Mutating a minibinder against a DUF302 domain-containing protein

The surface this binder covers is mostly helical, a mix of hydrophobic, polar and charged side chains with a few loop residues alongside. It belongs to a DUF302 domain-containing protein from unclassified Candidatus Rokubacteria, and the sequence used may be just one domain. All structures and binding effects here were computed, and none were measured.

The target: MLFRSEESSRSLSVEEVYRTTVERIEEAAEEASAPDWDGYGGLPVTSPTIAQAFALVALLPSALPAPDVSAHPDGELAFEWDLGPRRLLTVSVNDAGRLSYAALMGHTRLYGSEHLLDALPEPITLALRKLFAAQA

The 91-residue starting binder: QSEFEVLEKIVEKLYKFVQKMKDDEPFPPNADSLVVYLGLKIFLKKLLDIVENSDDEEEAEELKERLEEIKEELEKLYEKYEEKEEEEEEQ

The starting binder could not be placed on the target with confidence. Each design was made from, and compared with, the best design so far, and mutations were carried forward only when they improved on it.

The K46V variant was predicted to bind worse and was dropped. It replaced a long, charged side chain in the binder's second helix with a short, branched one. Neither version had a reliable pose, so contacts cannot explain the loss.

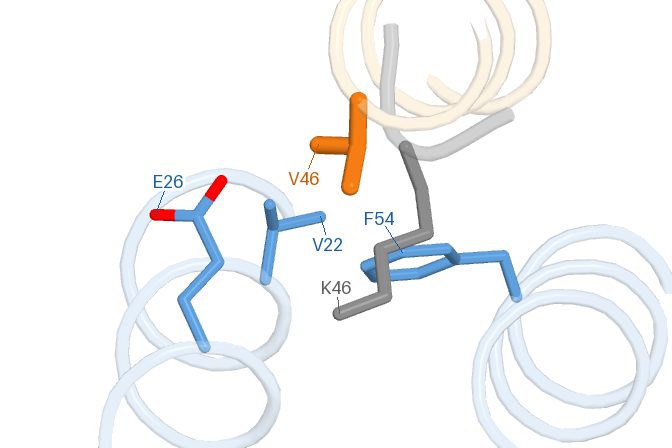
K46V near target Val22, Glu26 and Phe54, with the old binder laid onto the new pose (old side chain gray, new orange, target residues blue). Each close-up shows one of several predicted models, with close polar atoms joined by dashes; the description keeps to bonds found in a majority of the models.

With E3S, predicted affinity went sharply up. The binder now had a defined pose, with Ser3 in its first helix hydrogen bonding to the target's Glu15. The old glutamate had probably been repelled by that acid. This became the best design so far.

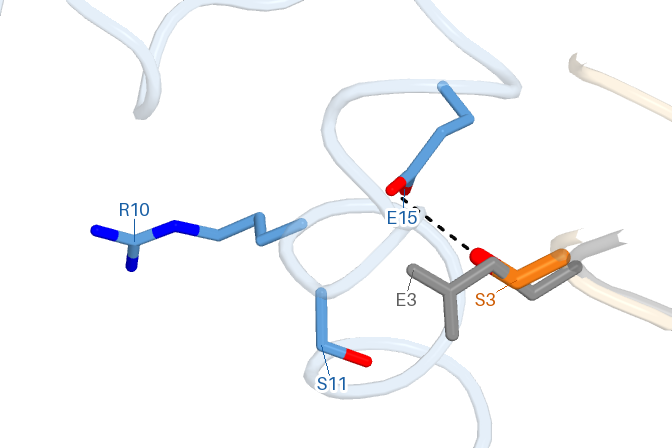
E3S with target Arg10, Ser11 and Glu15.

After K13R, predicted affinity was far lower. Lys13, in the first helix, had formed a salt bridge with target Glu26. Arginine kept it and also reached Glu23, but binder Ser3 lost its hydrogen bond and Val35 left target Pro48. The extra pairing may have pulled the binder out of its seat.

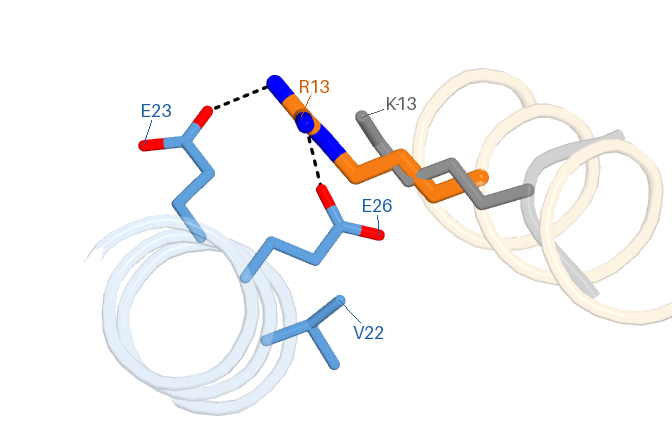
K13R with target Val22, Glu23 and Glu26.

As a result of F43L, modelled affinity decreased steeply. Phe43, in the second helix, had rested against target Phe54, and with leucine the pose became uncertain. At this stage the interface seemed to depend on the larger aromatic side chain.

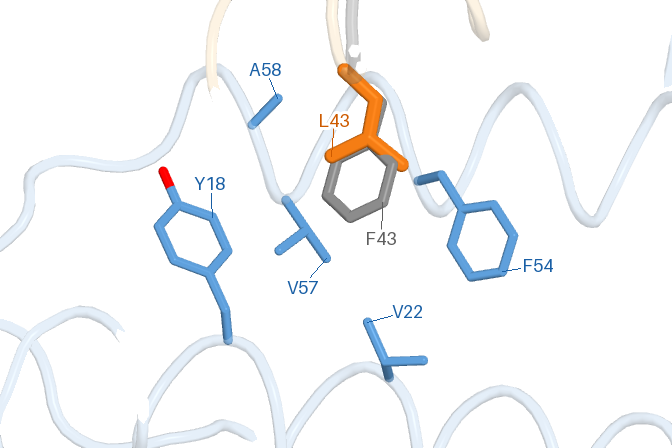
F43L with target Tyr18, Val22, Phe54, Val57 and Ala58.

The D32E+V36K variant was predicted to bind far worse and had no dependable pose. Binder Asp32, in a loop, had touched target Pro48, while Val36 in the second helix lay against Ser47, Pro48 and Ala51. A lysine plausibly suits that small, uncharged patch poorly, though neither mutation was tried alone.

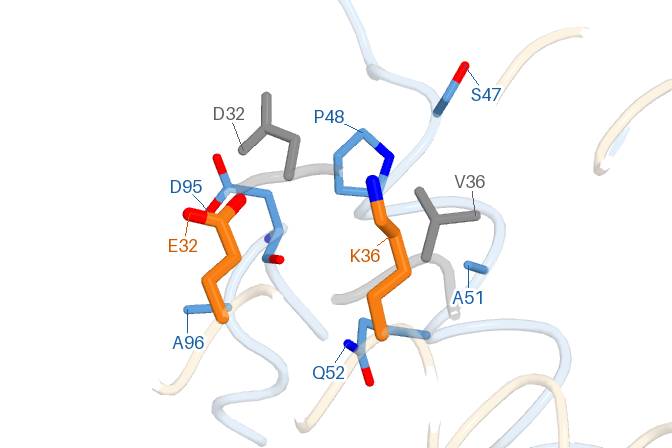
D32E+V36K with target Ser47, Pro48, Ala51 and Gln52.

For V6A+F17Y+V35N+I50L, the affinity prediction pointed down. In the first helix, Ala6 kept target Arg19 but lost Glu15 and Glu16, while Tyr17 preserved the phenylalanine's contacts. In the second, Leu50 lost Glu15, and Asn35 traded nonpolar contacts for hydrogen bonds to His115 and the Ala96 backbone. Lost packing may have outweighed those bonds, but no single mutation can be blamed.

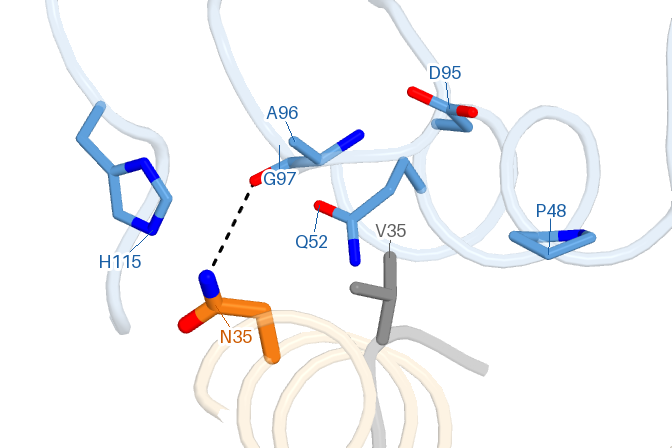
V35N with target Pro48, Gln52, Ala96 and His115.

After L7F+K46V, expected affinity was much lower, and the pose was no longer trustworthy. Binder Leu7 had touched target Glu15, and Lys46 had stretched along Tyr18 and Ala58. Valine may be too short for that job, consistent with its earlier result, though the bulkier Phe7 could also have contributed.

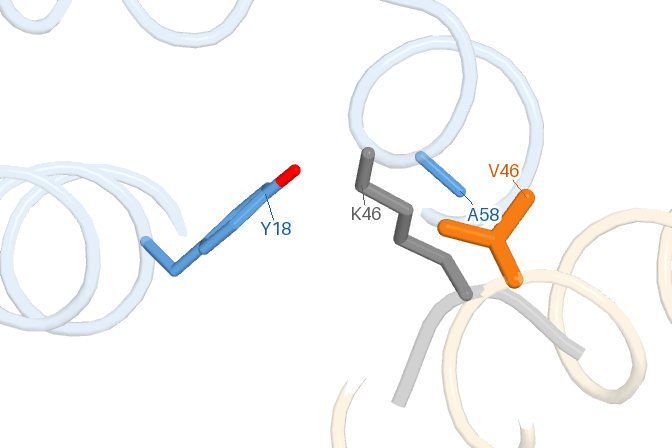
K46V with target Tyr18 and Ala58.

As a result of V36I+I50L, predicted affinity increased, giving a new best design so far. Binder Ile36 met the same target residues as valine (Ser47, Pro48 and Ala51), and Leu50 kept Tyr18 while leaving Glu15. Isoleucine's extra carbon may fill the patch better, but the contacts offer no clear explanation.

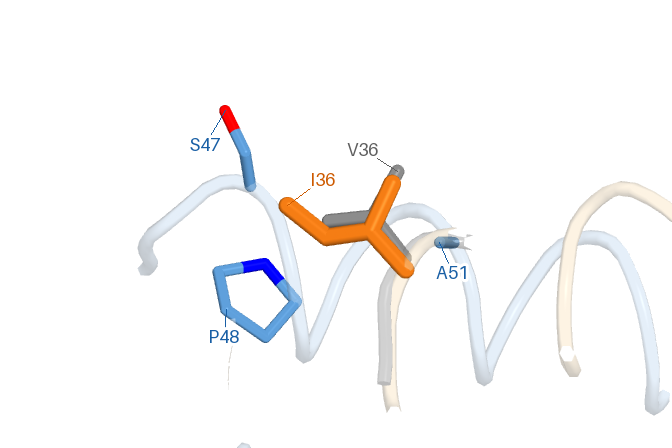
V36I with target Ser47, Pro48 and Ala51.

The I10R+K13E+V35T+L40M variant bound far worse in the model, with no reliable placement. Binder Ile10 had leaned on target Tyr18 and Arg19, Val35 on Pro48, Gln52 and Ala96, and Leu40 on Ala51. Charge is a likely contributor, since Arg10 would face Arg19 and Glu13 would face Glu26.

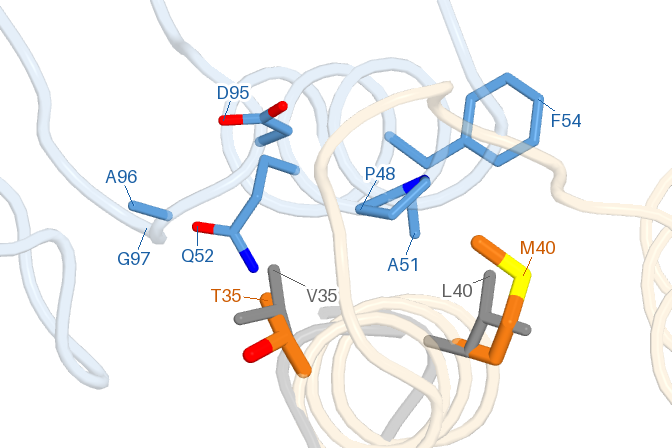
V35T+L40M laid onto the earlier pose, with target Pro48, Ala51, Gln52 and Ala96.

With Q1L+L7F+I10A+V35L, predicted affinity went far down and the binder shifted. Its positions 1, 7 and 10 all lost steady contact with the target, while Leu35 kept Gln52 and Ala96 but left Pro48. Shrinking Ile10 may have removed a support for the first helix, although the mutations cannot be separated.

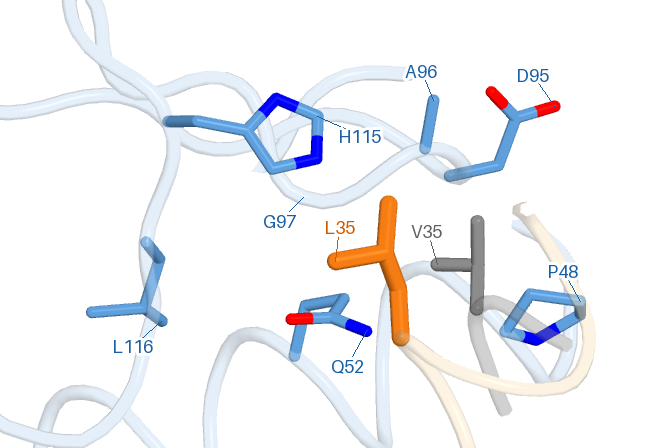
V35L with target Pro48, Gln52 and Ala96.

After I10S+K13R, computed affinity was much lower and the pose was in doubt. Serine gave up the hydrophobic bulk that binder Ile10 had set against target Tyr18 and Arg19. However, K13R had been damaging alone, so the serine's share is unknown.

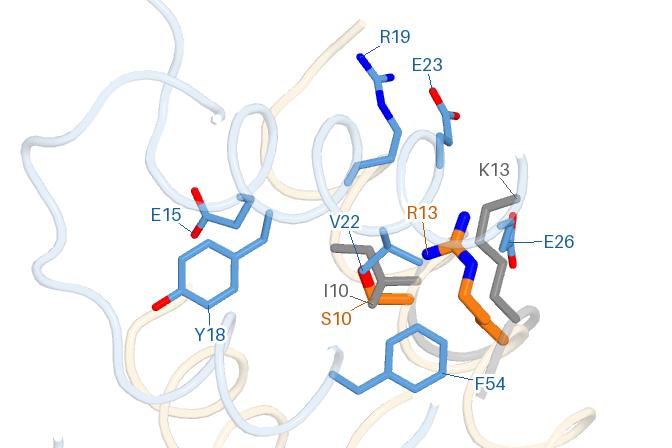
I10S+K13R laid onto the earlier pose, with target Tyr18, Arg19, Glu23 and Glu26.

As a result of V35N+G39P+K45N+K46R, predicted affinity increased, and all four second-helix mutations were carried forward. Binder Pro39 settled against target Ala51 and Gln52, which glycine had only grazed. Arg46 kept lysine's contacts and added a hydrogen bond to Tyr18, Asn35 bonded to the Asp95 backbone, and position 45 stayed off the interface. Elsewhere, binder Asn30 reached Asp95, Ile42 reached Asp118 and Phe43 reached Val57, although Asp32 left Pro48 and Ile36 left Ala51. The gain belongs to the group, particularly as V35N had also appeared in a losing design.

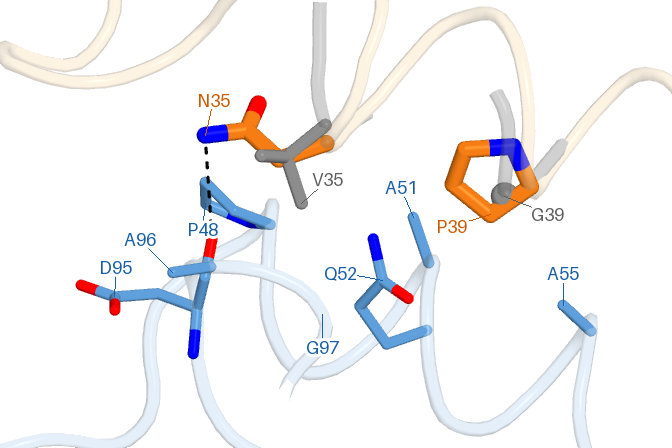
V35N+G39P with target Pro48, Ala51, Gln52 and Asp95.

The D24E variant was predicted to bind better and became the best design so far. Asp24, in a binder loop, had made no lasting contact, whereas glutamate hydrogen bonded to target Ser47, presumably thanks to its extra reach. Binder Asn35 also rearranged, leaving Pro48 and Asp95 to touch Ala96 and add a hydrogen bond to Gln52.

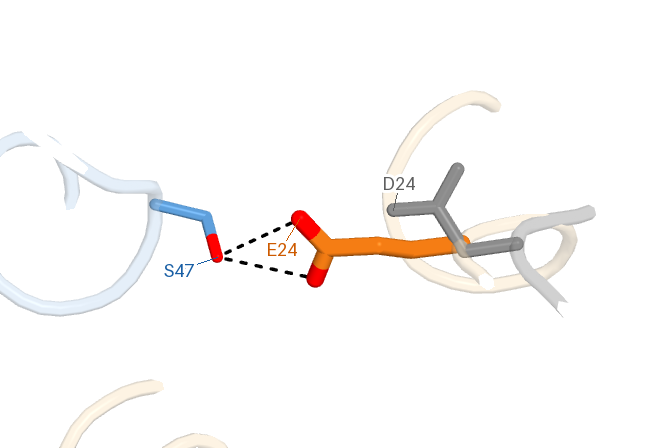
D24E with target Ser47.

For N30W+L40E, the affinity prediction fell steeply, and the binder could not be placed confidently. Tryptophan replaced the small loop residue that had hydrogen bonded to target Asp95, and glutamate put a charge where leucine had covered Ala51. Either could have been disruptive.

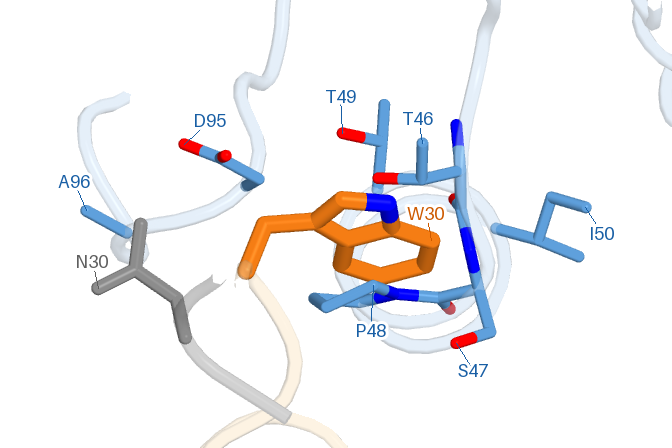
N30W laid onto the earlier pose, with target Thr46, Pro48, Asp95 and Ala96.

After L40H, predicted affinity was far lower. Histidine still touched target Ala51, but binder Asn35 swapped its hydrogen bonds with Gln52 for contacts with Pro48 and Asp95, and Ile36 lost Ser47. The rigid, polar ring probably fit less well than leucine and disturbed its neighbors.

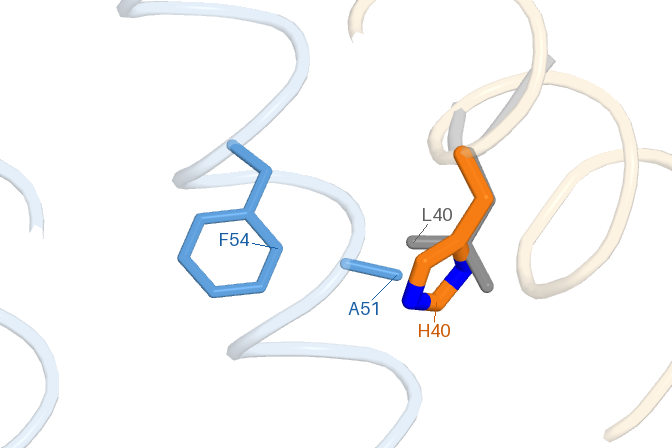
L40H with target Ala51 and Phe54.

With L7K, modelled affinity held about steady, so Leu7 stayed. Lysine lay against target Glu15 as leucine had, without forming a salt bridge. Binder Ile10 picked up Glu15 and Leu40 picked up Phe54, to no evident benefit.

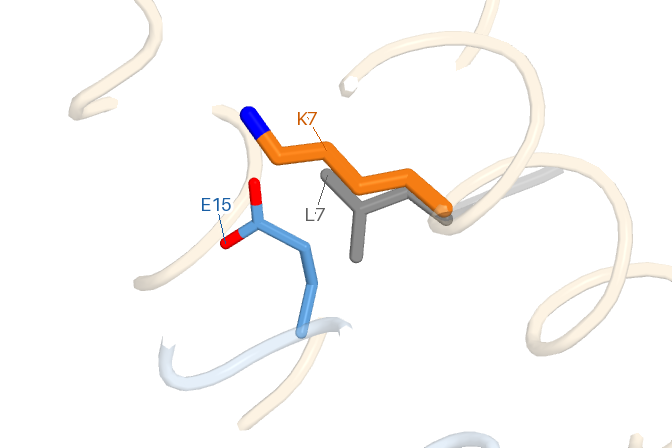
L7K with target Glu15.

The F43L variant, remade on the best design so far, showed no real gain or loss in predicted binding and was not kept. Leucine retained target Phe54, lost Val22 and Val57, and gained Ala58, while binder Leu40 also reached Phe54. The interface, reinforced since the earlier attempt, could apparently now tolerate the smaller side chain.

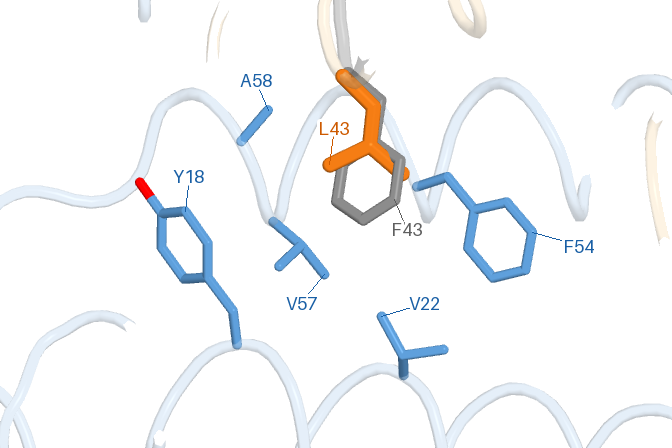
F43L with target Val22, Phe54, Val57 and Ala58.

For Q1L, the affinity prediction was essentially flat, and Gln1 stayed. Leucine gave up a hydrogen bond to target Arg19 and made no steady contact, suggesting that this bond at the binder's tip mattered little.

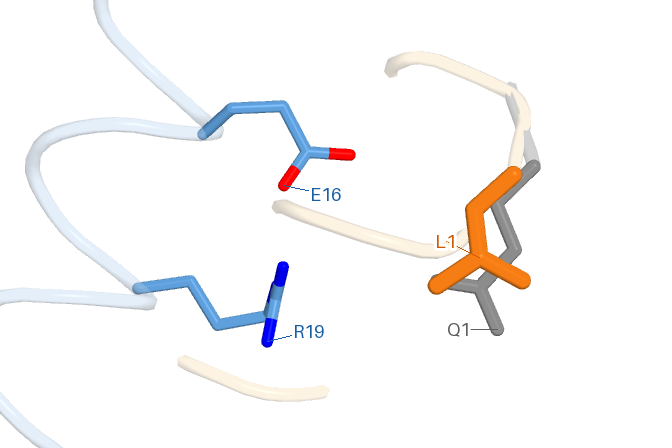
Q1L with target Glu16 and Arg19.

The overall best was the design that introduced D24E, carrying E3S+D24E+V35N+V36I+G39P+K45N+K46R+I50L. It had a confidently modelled interface and was predicted to bind far better than the start.

Its sequence: QSSFEVLEKIVEKLYKFVQKMKDEEPFPPNADSLNIYLPLKIFLNRLLDLVENSDDEEEAEELKERLEEIKEELEKLYEKYEEKEEEEEEQ

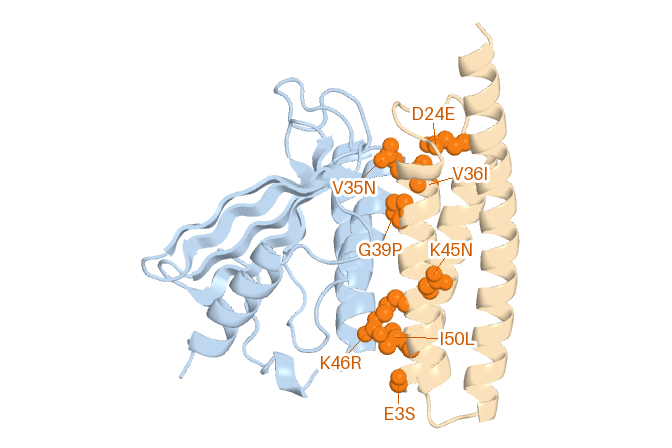
The final complex, with the target pale blue, the binder pale orange and side chains that differ from the start as orange spheres.

The predictions favor a binder with a hydrophobic center and well-placed polar edges. The clearest single-mutation evidence supports serine over glutamate at binder position 3, facing target Glu15, lysine over arginine at 13, facing Glu26, and a glutamate at 24 long enough to reach Ser47. Leucine at 40 was favored against Ala51, and phenylalanine at 43 was the safer choice against Phe54.

Evidence from combined mutations is less certain. It favors hydrophobic side chains at binder positions 10 and 50 against target Tyr18, isoleucine at 36 and proline at 39 around Ala51, and a long, basic residue at 46 along Tyr18 and Ala58. Asparagines at 30 and 35 supplied hydrogen bonds to Asp95 and Gln52, while positions 1 and 7 tolerated some change. The predictions argue against acids facing the target's glutamates, charged or polar side chains at 36 and 40, and short ones at 10 and 46.